Nanobody substitutions against a PqqD family protein

An arginine on a β-strand marks this site on the target, a PqqD family protein from Actinomycetes. Nearby lie leucine-rich helices and an acidic loop.

Target sequence: MRVRRAPVLDEVVRGEEAVVLVQGQILRVSALAHSVRELTADWTDLGDLAVALAARHGEPEGDPVELLRAVVADLEAAGLVETESPSQP

Starting nanobody: QVQLVESGGGLVQVGGSLRLSCVVSGSVSIPGDMGWYRQAPGKRREMVADINGFGVTNYAGSVKGRFTISRDNAKKTSYLQMNNVKPEDTGVYYCRLDDYGGYWGQGTQVTVSS

The predicted pose of the binder on its target:
């Protein structure tokens, strides 16, 4: 699975957080969610993203890829990221 | 608007267990840093545990090994599992979301009977 940040109508960054205007809604974007978007300007492998997030936010207990998959699913549902299956080499 | 609602407080015997829950609602994609604080009568509010959006945890020394913080991102919920409770654990427990300038829940009372 690869992840890329989705385009948004507007984004205001405040420190490590942001507020975005997407799909006609104003959403608050936490420091973790902002990091995901910042790190995925281009299509990025989920495993590589998990490593980068752990370096920035600490090593979680449990499987970091599975934790990130849940995060990515929520962000995709909110229109903040896009996902792509790995079937296109 | 972001709102936090705690639940699960009550009376518990020394050495017993309780599980507290905190649900985040409002225009939030994923809550970032969530935490639990407590305040005993006549004392200042103190940190108990926190957990970031990636699942990294931190504990006050007085609760480490007895309390476990966890979260369910799909439900935007933080949990505090309190095991082997002591009389000094008595107080009002508050959920906090540190992101977005900070939000507090209304608090839930935990009373440990000896």
């Amino acid at each position: 699975m690869r992840v890329r940040r989705a385009p948004v109508l507007d984004e205001v960054v405040r420190g490590e957080e942001a507020v975005v205007l997407v799909q006609g809604q104003i959403l608050r974007v936490s420091a973790l969610a902002h990091s995901v978007r910042e790190l995925t300007a281009d299509w990025t492998d989920l495993g590589d993203l998990a490593v980068a997030l752990a370096a920035r936010h600490g090593e979680p207990e449990g499987d970091p890829v599975e934790l990130l998959r849940a995060v990515v699913a929520d962000l995709e549902a909110a229109g903040l990221v896009e996902t792509e299956s790995p079937s296109q080499p | 608007q972001v709102q936090l609602v705690e639940s699960g407080g009550g009376l518990v015997q020394v050495g017993g267990s309780l599980r507290l829950s905190c649900v985040v609602s409002g225009s939030v994609s994923i809550p970032g840093d969530m935490g639990w604080y407590r305040q005993a009568p006549g004392k200042r509010r103190e940190m108990v545990a926190d957990i970031n959006g990636f699942g990294v945890t931190n504990y006050a020394g007085s609760v480490k090994g007895r309390f476990t913080i966890s979260r369910d991102n799909a439900k935007k919920t933080s949990y505090l599992q309190m095991n082997n409770v002591k009389p000094e654990d008595t107080g009002v427990y508050y959920c906090r979301l540190d992101d977005y300038g900070g939000y507090w829940g209304q608090g839930t009372q935990v009373t440990v009977s000896s």

All structures and binding effects here are inferred by computation, not observed. Numbering is sequential along each chain, without an antibody scheme. Each round alters the binder's current lead, which is replaced only by a design predicted to be better.

Round 1. Q: Binder Ser27 in CDR1 shares a backbone hydrogen bond with target Arg28, while Val56 in CDR2 rests on target Gly58, Glu59 and Pro60. How would Ser27Leu with Val56Ile affect binding? A: Negatively, by prediction. No reliable bound arrangement emerges, and neither substitution can be blamed alone.

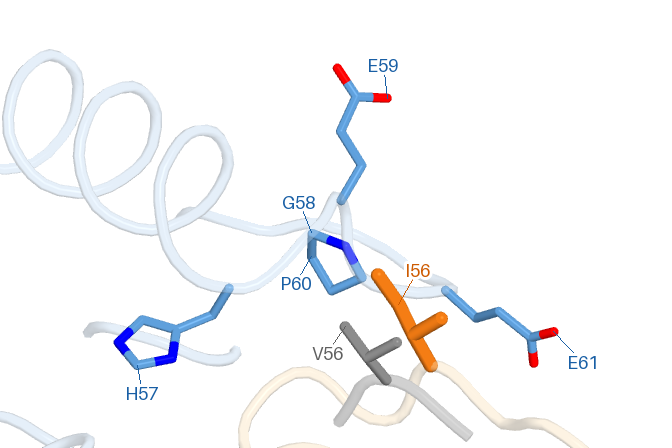
Val56Ile near target Gly58, Glu59 and Pro60, with the old side chain gray, the new one orange and target residues blue. The close-ups each come from a single predicted structure, whose polar contacts are dashed; the text counts only contacts that most of the models share.

Round 2. Q: Binder Tyr100 in CDR3 lies against target Arg28, Val29 and Ser30, hydrogen bonding with Glu17, Arg28 and Ser30. Is complex formation favoured or disfavoured by Tyr100Leu? A: Disfavoured, as modelled. The binder's placement becomes uncertain, perhaps because leucine lacks the ring's broad surface.

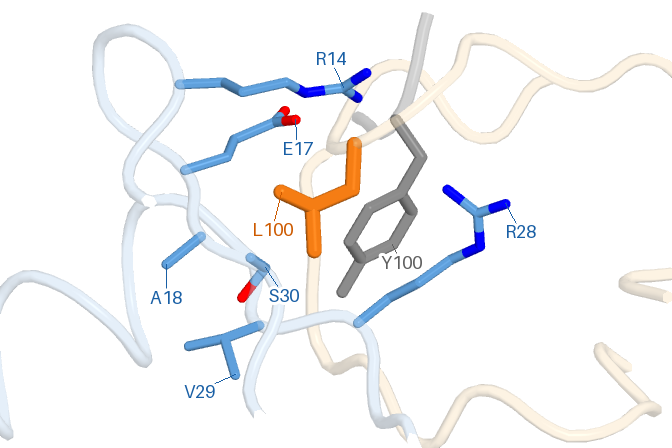
Tyr100Leu laid onto the earlier pose, near target Glu17, Arg28 and Ser30.

Round 3. Q: In CDR1, Val28 grazes target Arg28 and Gly32 grazes target Ser30. With Val28Pro and Gly32Pro, would the complex be more or less stable? A: More stable, by prediction, so both carry forward. Neither proline keeps a steady contact, but they may stiffen the loop in a useful shape. Binder Ser29 now packs against target Arg28 and Ser30, and binder Ile30 shifts from target Leu75 to Leu27. Binder Ser29 and Asn52 lose hydrogen bonds to the target's backbone.

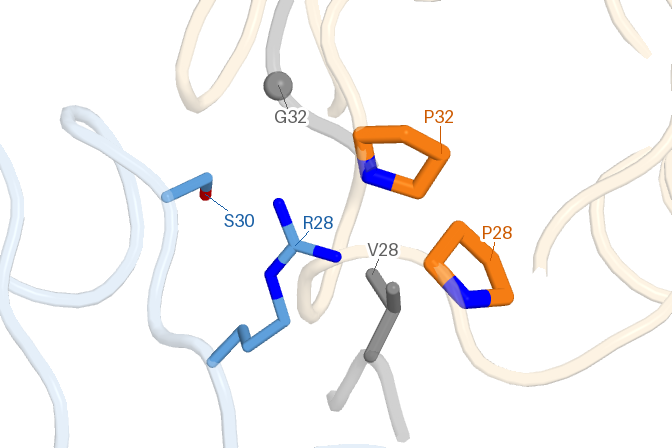
Val28Pro and Gly32Pro with target Arg28 and Ser30.

Round 4. Q: Gly55 in CDR2 shares a backbone hydrogen bond with target Glu61, while Gly102 in CDR3 has no lasting contact. What is the impact of Gly55Val with Gly102Arg? A: The predicted impact is positive, and both join the current lead. Valine keeps the bond and adds packing against target Glu61 and Leu67. Arg102 finds no steady partner, but this round cannot separate their contributions. Binder Tyr100 loses a hydrogen bond to target Ala18.

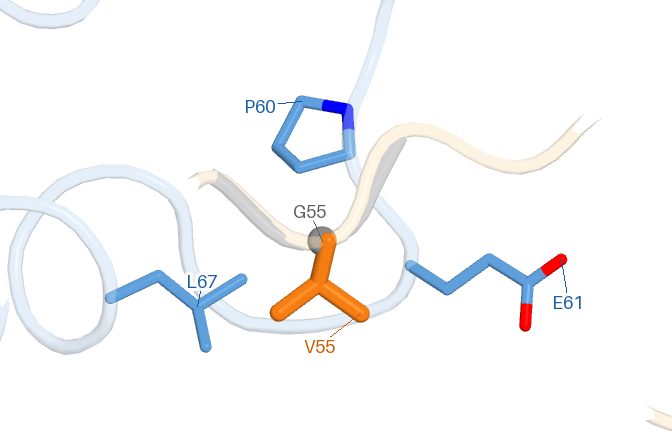
Gly55Val with target Pro60, Glu61 and Leu67.

Round 5. Q: Ser29 in CDR1 sits against target Arg28 and Ser30. Does Ser29Leu favour or disfavour complex formation? A: It is expected to disfavour it. Leucine retains only the Arg28 contact, suggesting that a bulky, nonpolar side chain fits poorly at this strand's end.

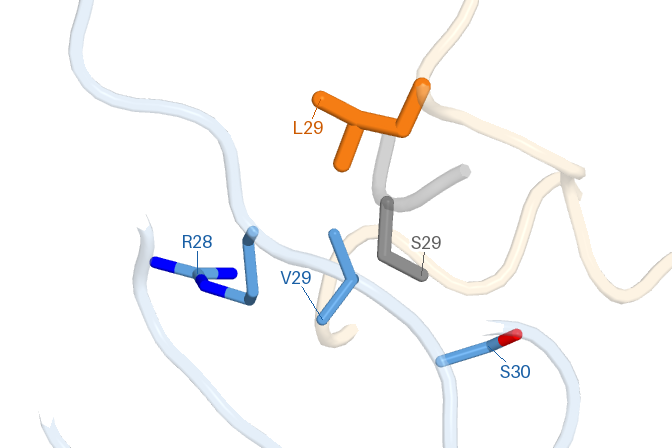
Ser29Leu with target Arg28, Val29 and Ser30.

Round 6. Q: Binder Tyr100 now lies against target Arg14, Val19 and Arg28, its backbone bonded to Glu17. Would Tyr100Phe make the complex more or less stable? A: About equally stable, as computed, so tyrosine stays. Phenylalanine keeps those contacts and adds packing against target Glu17 and Ala18. The ring seems to matter more than the hydroxyl.

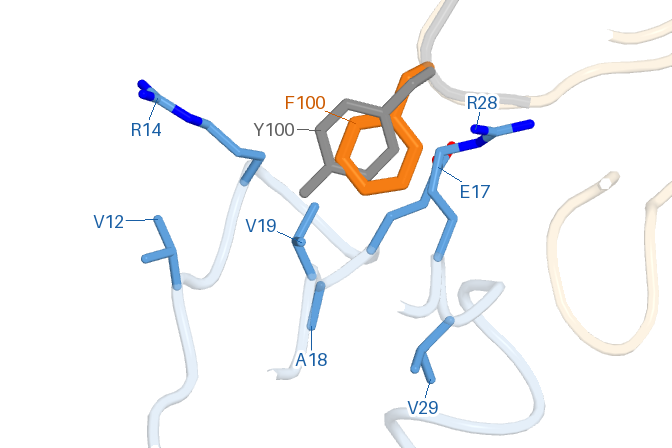
Tyr100Phe with target Arg14, Glu17, Val19 and Arg28.

Round 7. Q: Gly53 in CDR2 brushes target Leu32 and Val71, and binder Tyr100 covers target Arg14, Val19 and Arg28. How would Gly53Val with Tyr100Val affect binding? A: Very negatively, by prediction. No convincing complex forms. Crowding at position 53, loss of the ring, or both could be responsible.

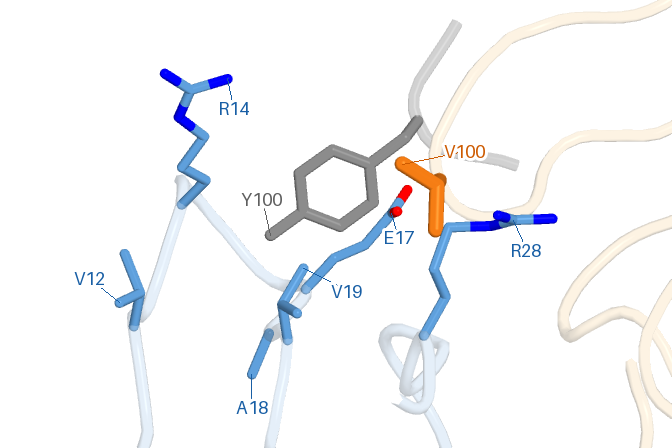
Tyr100Val laid onto the earlier pose, near target Arg14, Val19 and Arg28.

Round 8. Q: Phe54 in CDR2 nestles among target Leu32, Leu53, Ala54, Pro60, Pro64, Leu67 and Leu68. Is association favoured or disfavoured by Phe54Met? A: Strongly disfavoured in the model, which cannot place the binder reliably. Methionine is hydrophobic too, but its flexible chain probably fills this pocket less well than a rigid ring.

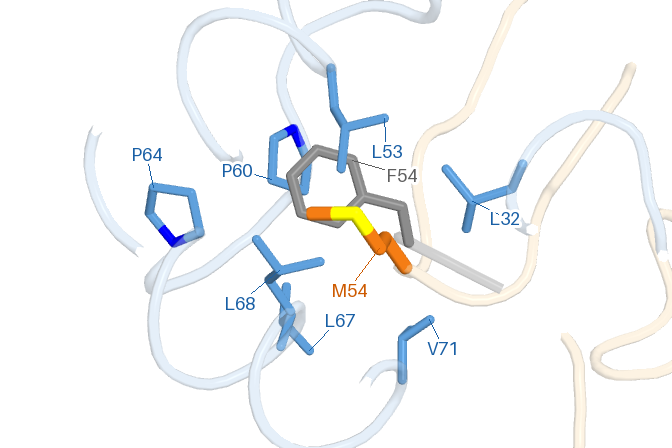
Phe54Met with target Leu32, Leu53, Pro64 and Leu68.

Round 9. Q: Binder Val55 contacts target Glu61 and Leu67. With Val55Arg, would the complex be more or less stable? A: Less stable, by prediction. Arginine keeps the backbone bond to Glu61 and the Leu67 contact, but loses packing against Glu61 and forms no salt bridge. Compact shape appears more useful here than opposite charge.

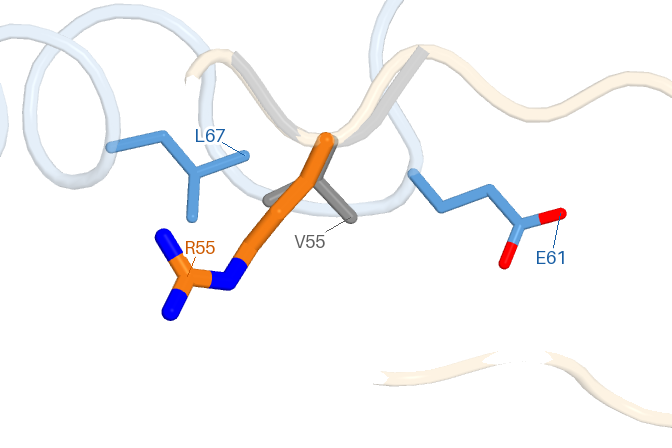
Val55Arg with target Glu61 and Leu67.

Round 10. Q: Binder Pro28 skims target Arg28, while binder Val55 leans on target Glu61 and Leu67. What is the impact of Pro28Ile with Val55Gly? A: Strongly negative, as computed. Isoleucine also only skims Arg28, and glycine keeps just the backbone bond. Binder Ile30, Val56 and Thr57 lose packing against target Leu27, His57 and Glu61, respectively. Both loops may have loosened.

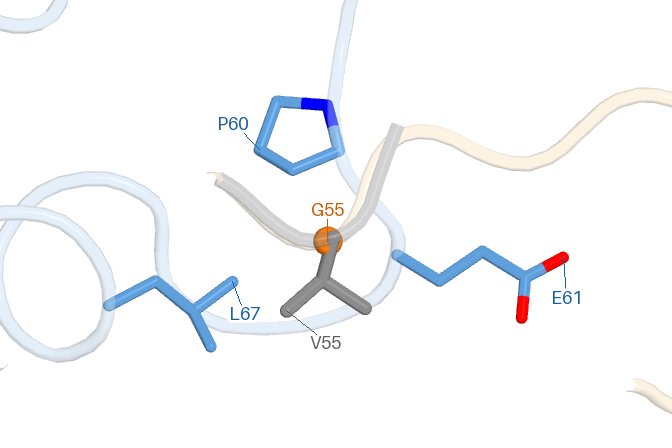
Val55Gly with target Pro60, Glu61 and Leu67.

Round 11. Q: Ile30 in CDR1 touches target Leu27 and bonds through its backbone to Arg28 and Ser30. Asp99 in CDR3 forms a salt bridge with target Arg28. Do Ile30Leu and Asp99Glu together favour or disfavour the complex? A: They are predicted to disfavour it greatly, leaving no dependable pose. Both preserve chemical character, so altered branching or reach may be the cause.

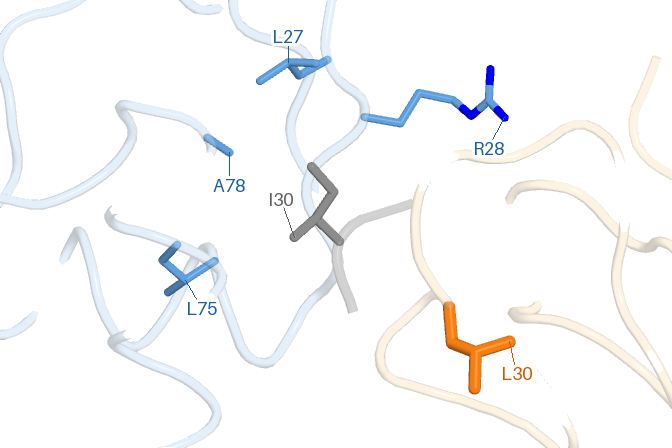
Ile30Leu laid onto the earlier pose, near target Leu27, Arg28 and Leu75.

Round 12. Q: Binder Pro28 grazes target Arg28, and binder Phe54 fills the leucine-lined pocket. Would Pro28Ile with Phe54Trp leave the complex more or less stable? A: Less stable, as modelled. Isoleucine still only grazes Arg28. Tryptophan keeps the pocket contacts, reaches target Ala50 and hydrogen bonds to the backbone of Pro64. These contacts do not explain the decline, which could reflect the lost proline.

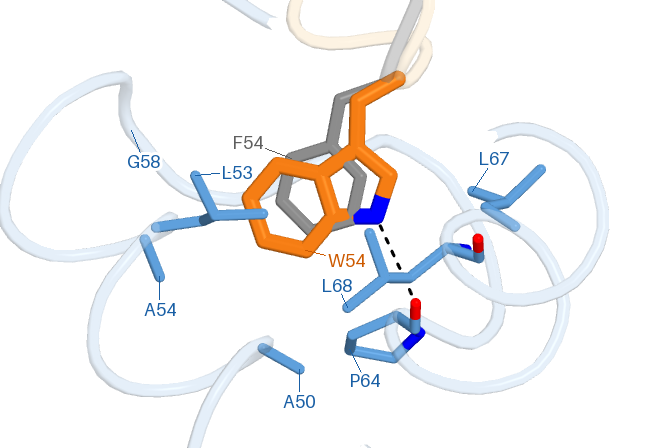
Phe54Trp with target Ala50, Leu53, Pro64 and Leu67.

Round 13. Q: The backbone of binder Ser27 bonds to target Arg28, and binder Ser29 touches target Arg28 and Ser30. How would Ser27Pro with Ser29Thr affect binding? A: Negatively, by prediction. Neither new residue holds a contact, and binder Tyr100 loses its hold on target Arg14, Glu17 and Val19. A reshaped CDR1 may displace CDR3 as well.

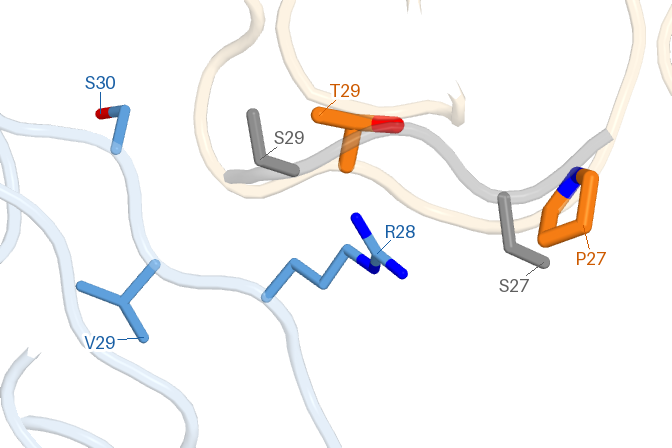
Ser27Pro and Ser29Thr with target Arg28, Val29 and Ser30.

Round 14. Q: Binder Pro28 makes only glancing contact with target Arg28. Is complex formation favoured or disfavoured by Pro28Val? A: Disfavoured, as computed. Valine touches Arg28 just as lightly, so contacts offer no explanation. This reversal isolates a benefit from Pro28, plausibly its restraint of the loop's backbone.

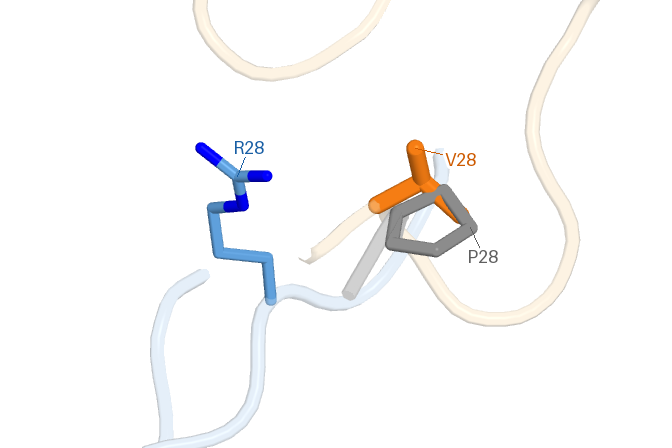
Pro28Val with target Arg28.

Round 15. Q: Binder Ile30 meets target Leu27, Arg28 and Ser30, while Tyr59 in CDR2 brushes target Glu61. With Ile30Gln and Tyr59Trp, would the complex be more or less stable? A: Far less stable, by prediction, with no trustworthy placement. Polar glutamine may suit its hydrophobic surroundings poorly, although the larger ring at position 59 could contribute.

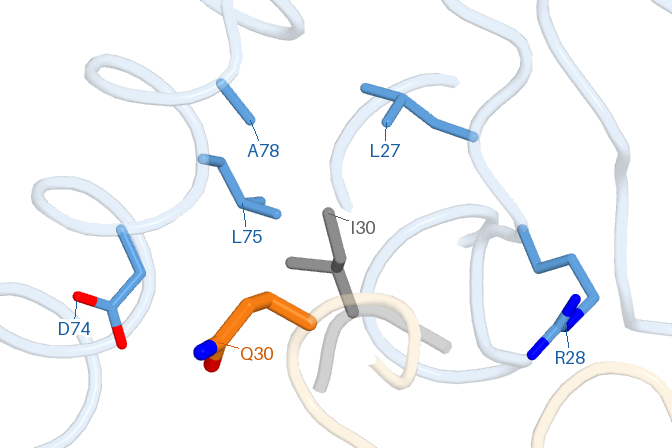
Ile30Gln laid onto the earlier pose, near target Leu27, Leu75 and Ala78.

Round 16. Q: Binder Ser29 rests on target Arg28 and Ser30, and binder Val55 on target Glu61 and Leu67. What is the impact of Ser29Thr with Val55Gly? A: Strongly negative, as modelled. Threonine keeps serine's contacts, while glycine retains only the backbone bond. Binder Phe54 trades target Leu67 for Ala50, and binder Tyr100 loses its bond to target Glu17 and its packing against Val19. Valine may help seat the binder, though its removal is not tested alone.

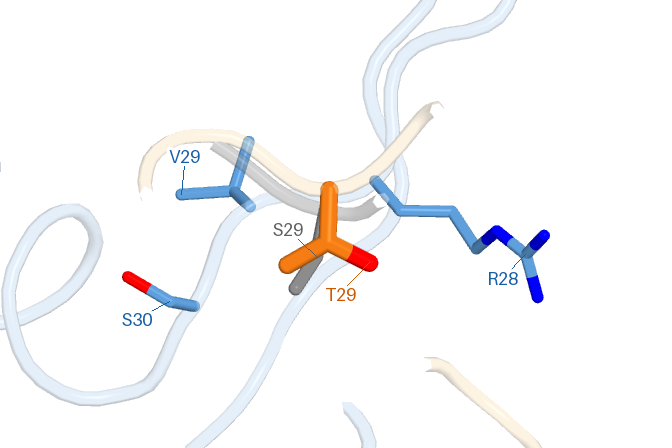
Ser29Thr with target Arg28, Val29 and Ser30.

Round 17. Q: Pro31 in CDR1 bonds through its backbone to target Ser30. Does Pro31Leu favour or disfavour complex formation? A: It is predicted to favour it, and it enters the current lead. Leucine keeps the bond and reaches target Val71, Asp74 and Leu75, probably burying more of that helix's nonpolar surface. Binder Ile30 moves from target Leu27 to Leu80, and binder Ser29 loses contact with target Ser30.

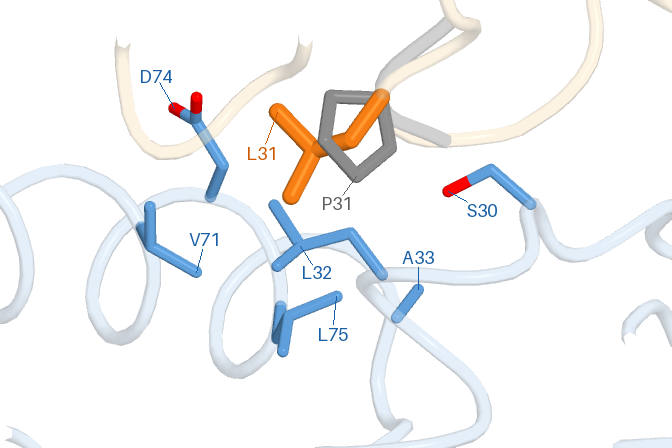
Pro31Leu with target Ser30, Val71, Asp74 and Leu75.

Round 18. Q: Binder Phe54 occupies the leucine-lined pocket, and binder Tyr100 spans target Arg14, Glu17, Ala18, Val19 and Arg28. Would Phe54Leu with Tyr100Thr make the complex more or less stable? A: Much less stable, as computed. No clear binding arrangement remains, probably because smaller side chains cannot replace the rings' packing, though each one's share is unknown.

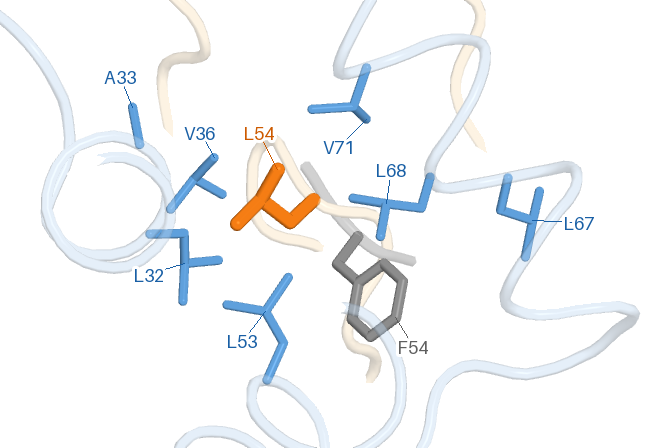
Phe54Leu with target Leu32, Leu53, Leu67 and Leu68.

The best design overall comes from round 17 and carries Val28Pro, Pro31Leu, Gly32Pro, Gly55Val and Gly102Arg. It is predicted to be far better than the start, with moderate confidence in its modelled interface.

Final nanobody: QVQLVESGGGLVQVGGSLRLSCVVSGSPSILPDMGWYRQAPGKRREMVADINGFVVTNYAGSVKGRFTISRDNAKKTSYLQMNNVKPEDTGVYYCRLDDYGRYWGQGTQVTVSS

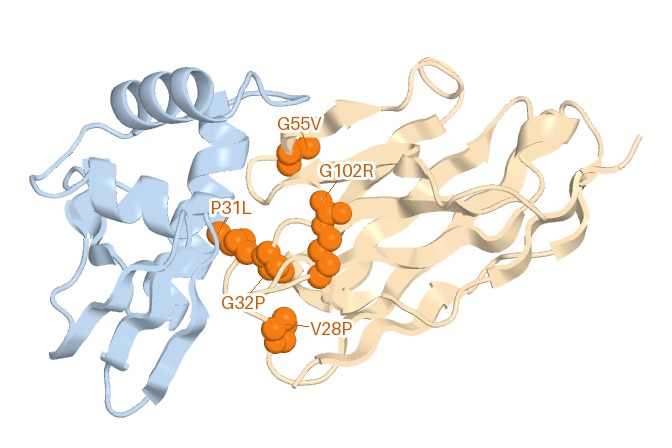
The final complex, with the target pale blue, the binder pale orange and side chains that differ from the start as orange spheres.

What does this target want from a binder? The predictions favour aromatic anchors: phenylalanine at binder position 54 in the leucine-lined pocket, and tyrosine or phenylalanine at 100 against the strands. They also favour leucine at 31 against the helix, compact valine at 55 beside target Glu61 and Leu67, and proline at 28, apparently for loop shape.

Binder Ser27, Ser29, Ile30 and Asp99 gather around target Arg28, supplying backbone hydrogen bonds, packing and a salt bridge. They look worth keeping, although only Ser29 is varied alone. The separate value of binder Pro32 and Arg102 is unknown. The predictions argue against removing either aromatic ring, adding bulk at 29, replacing Pro28, or putting glycine or arginine at 55.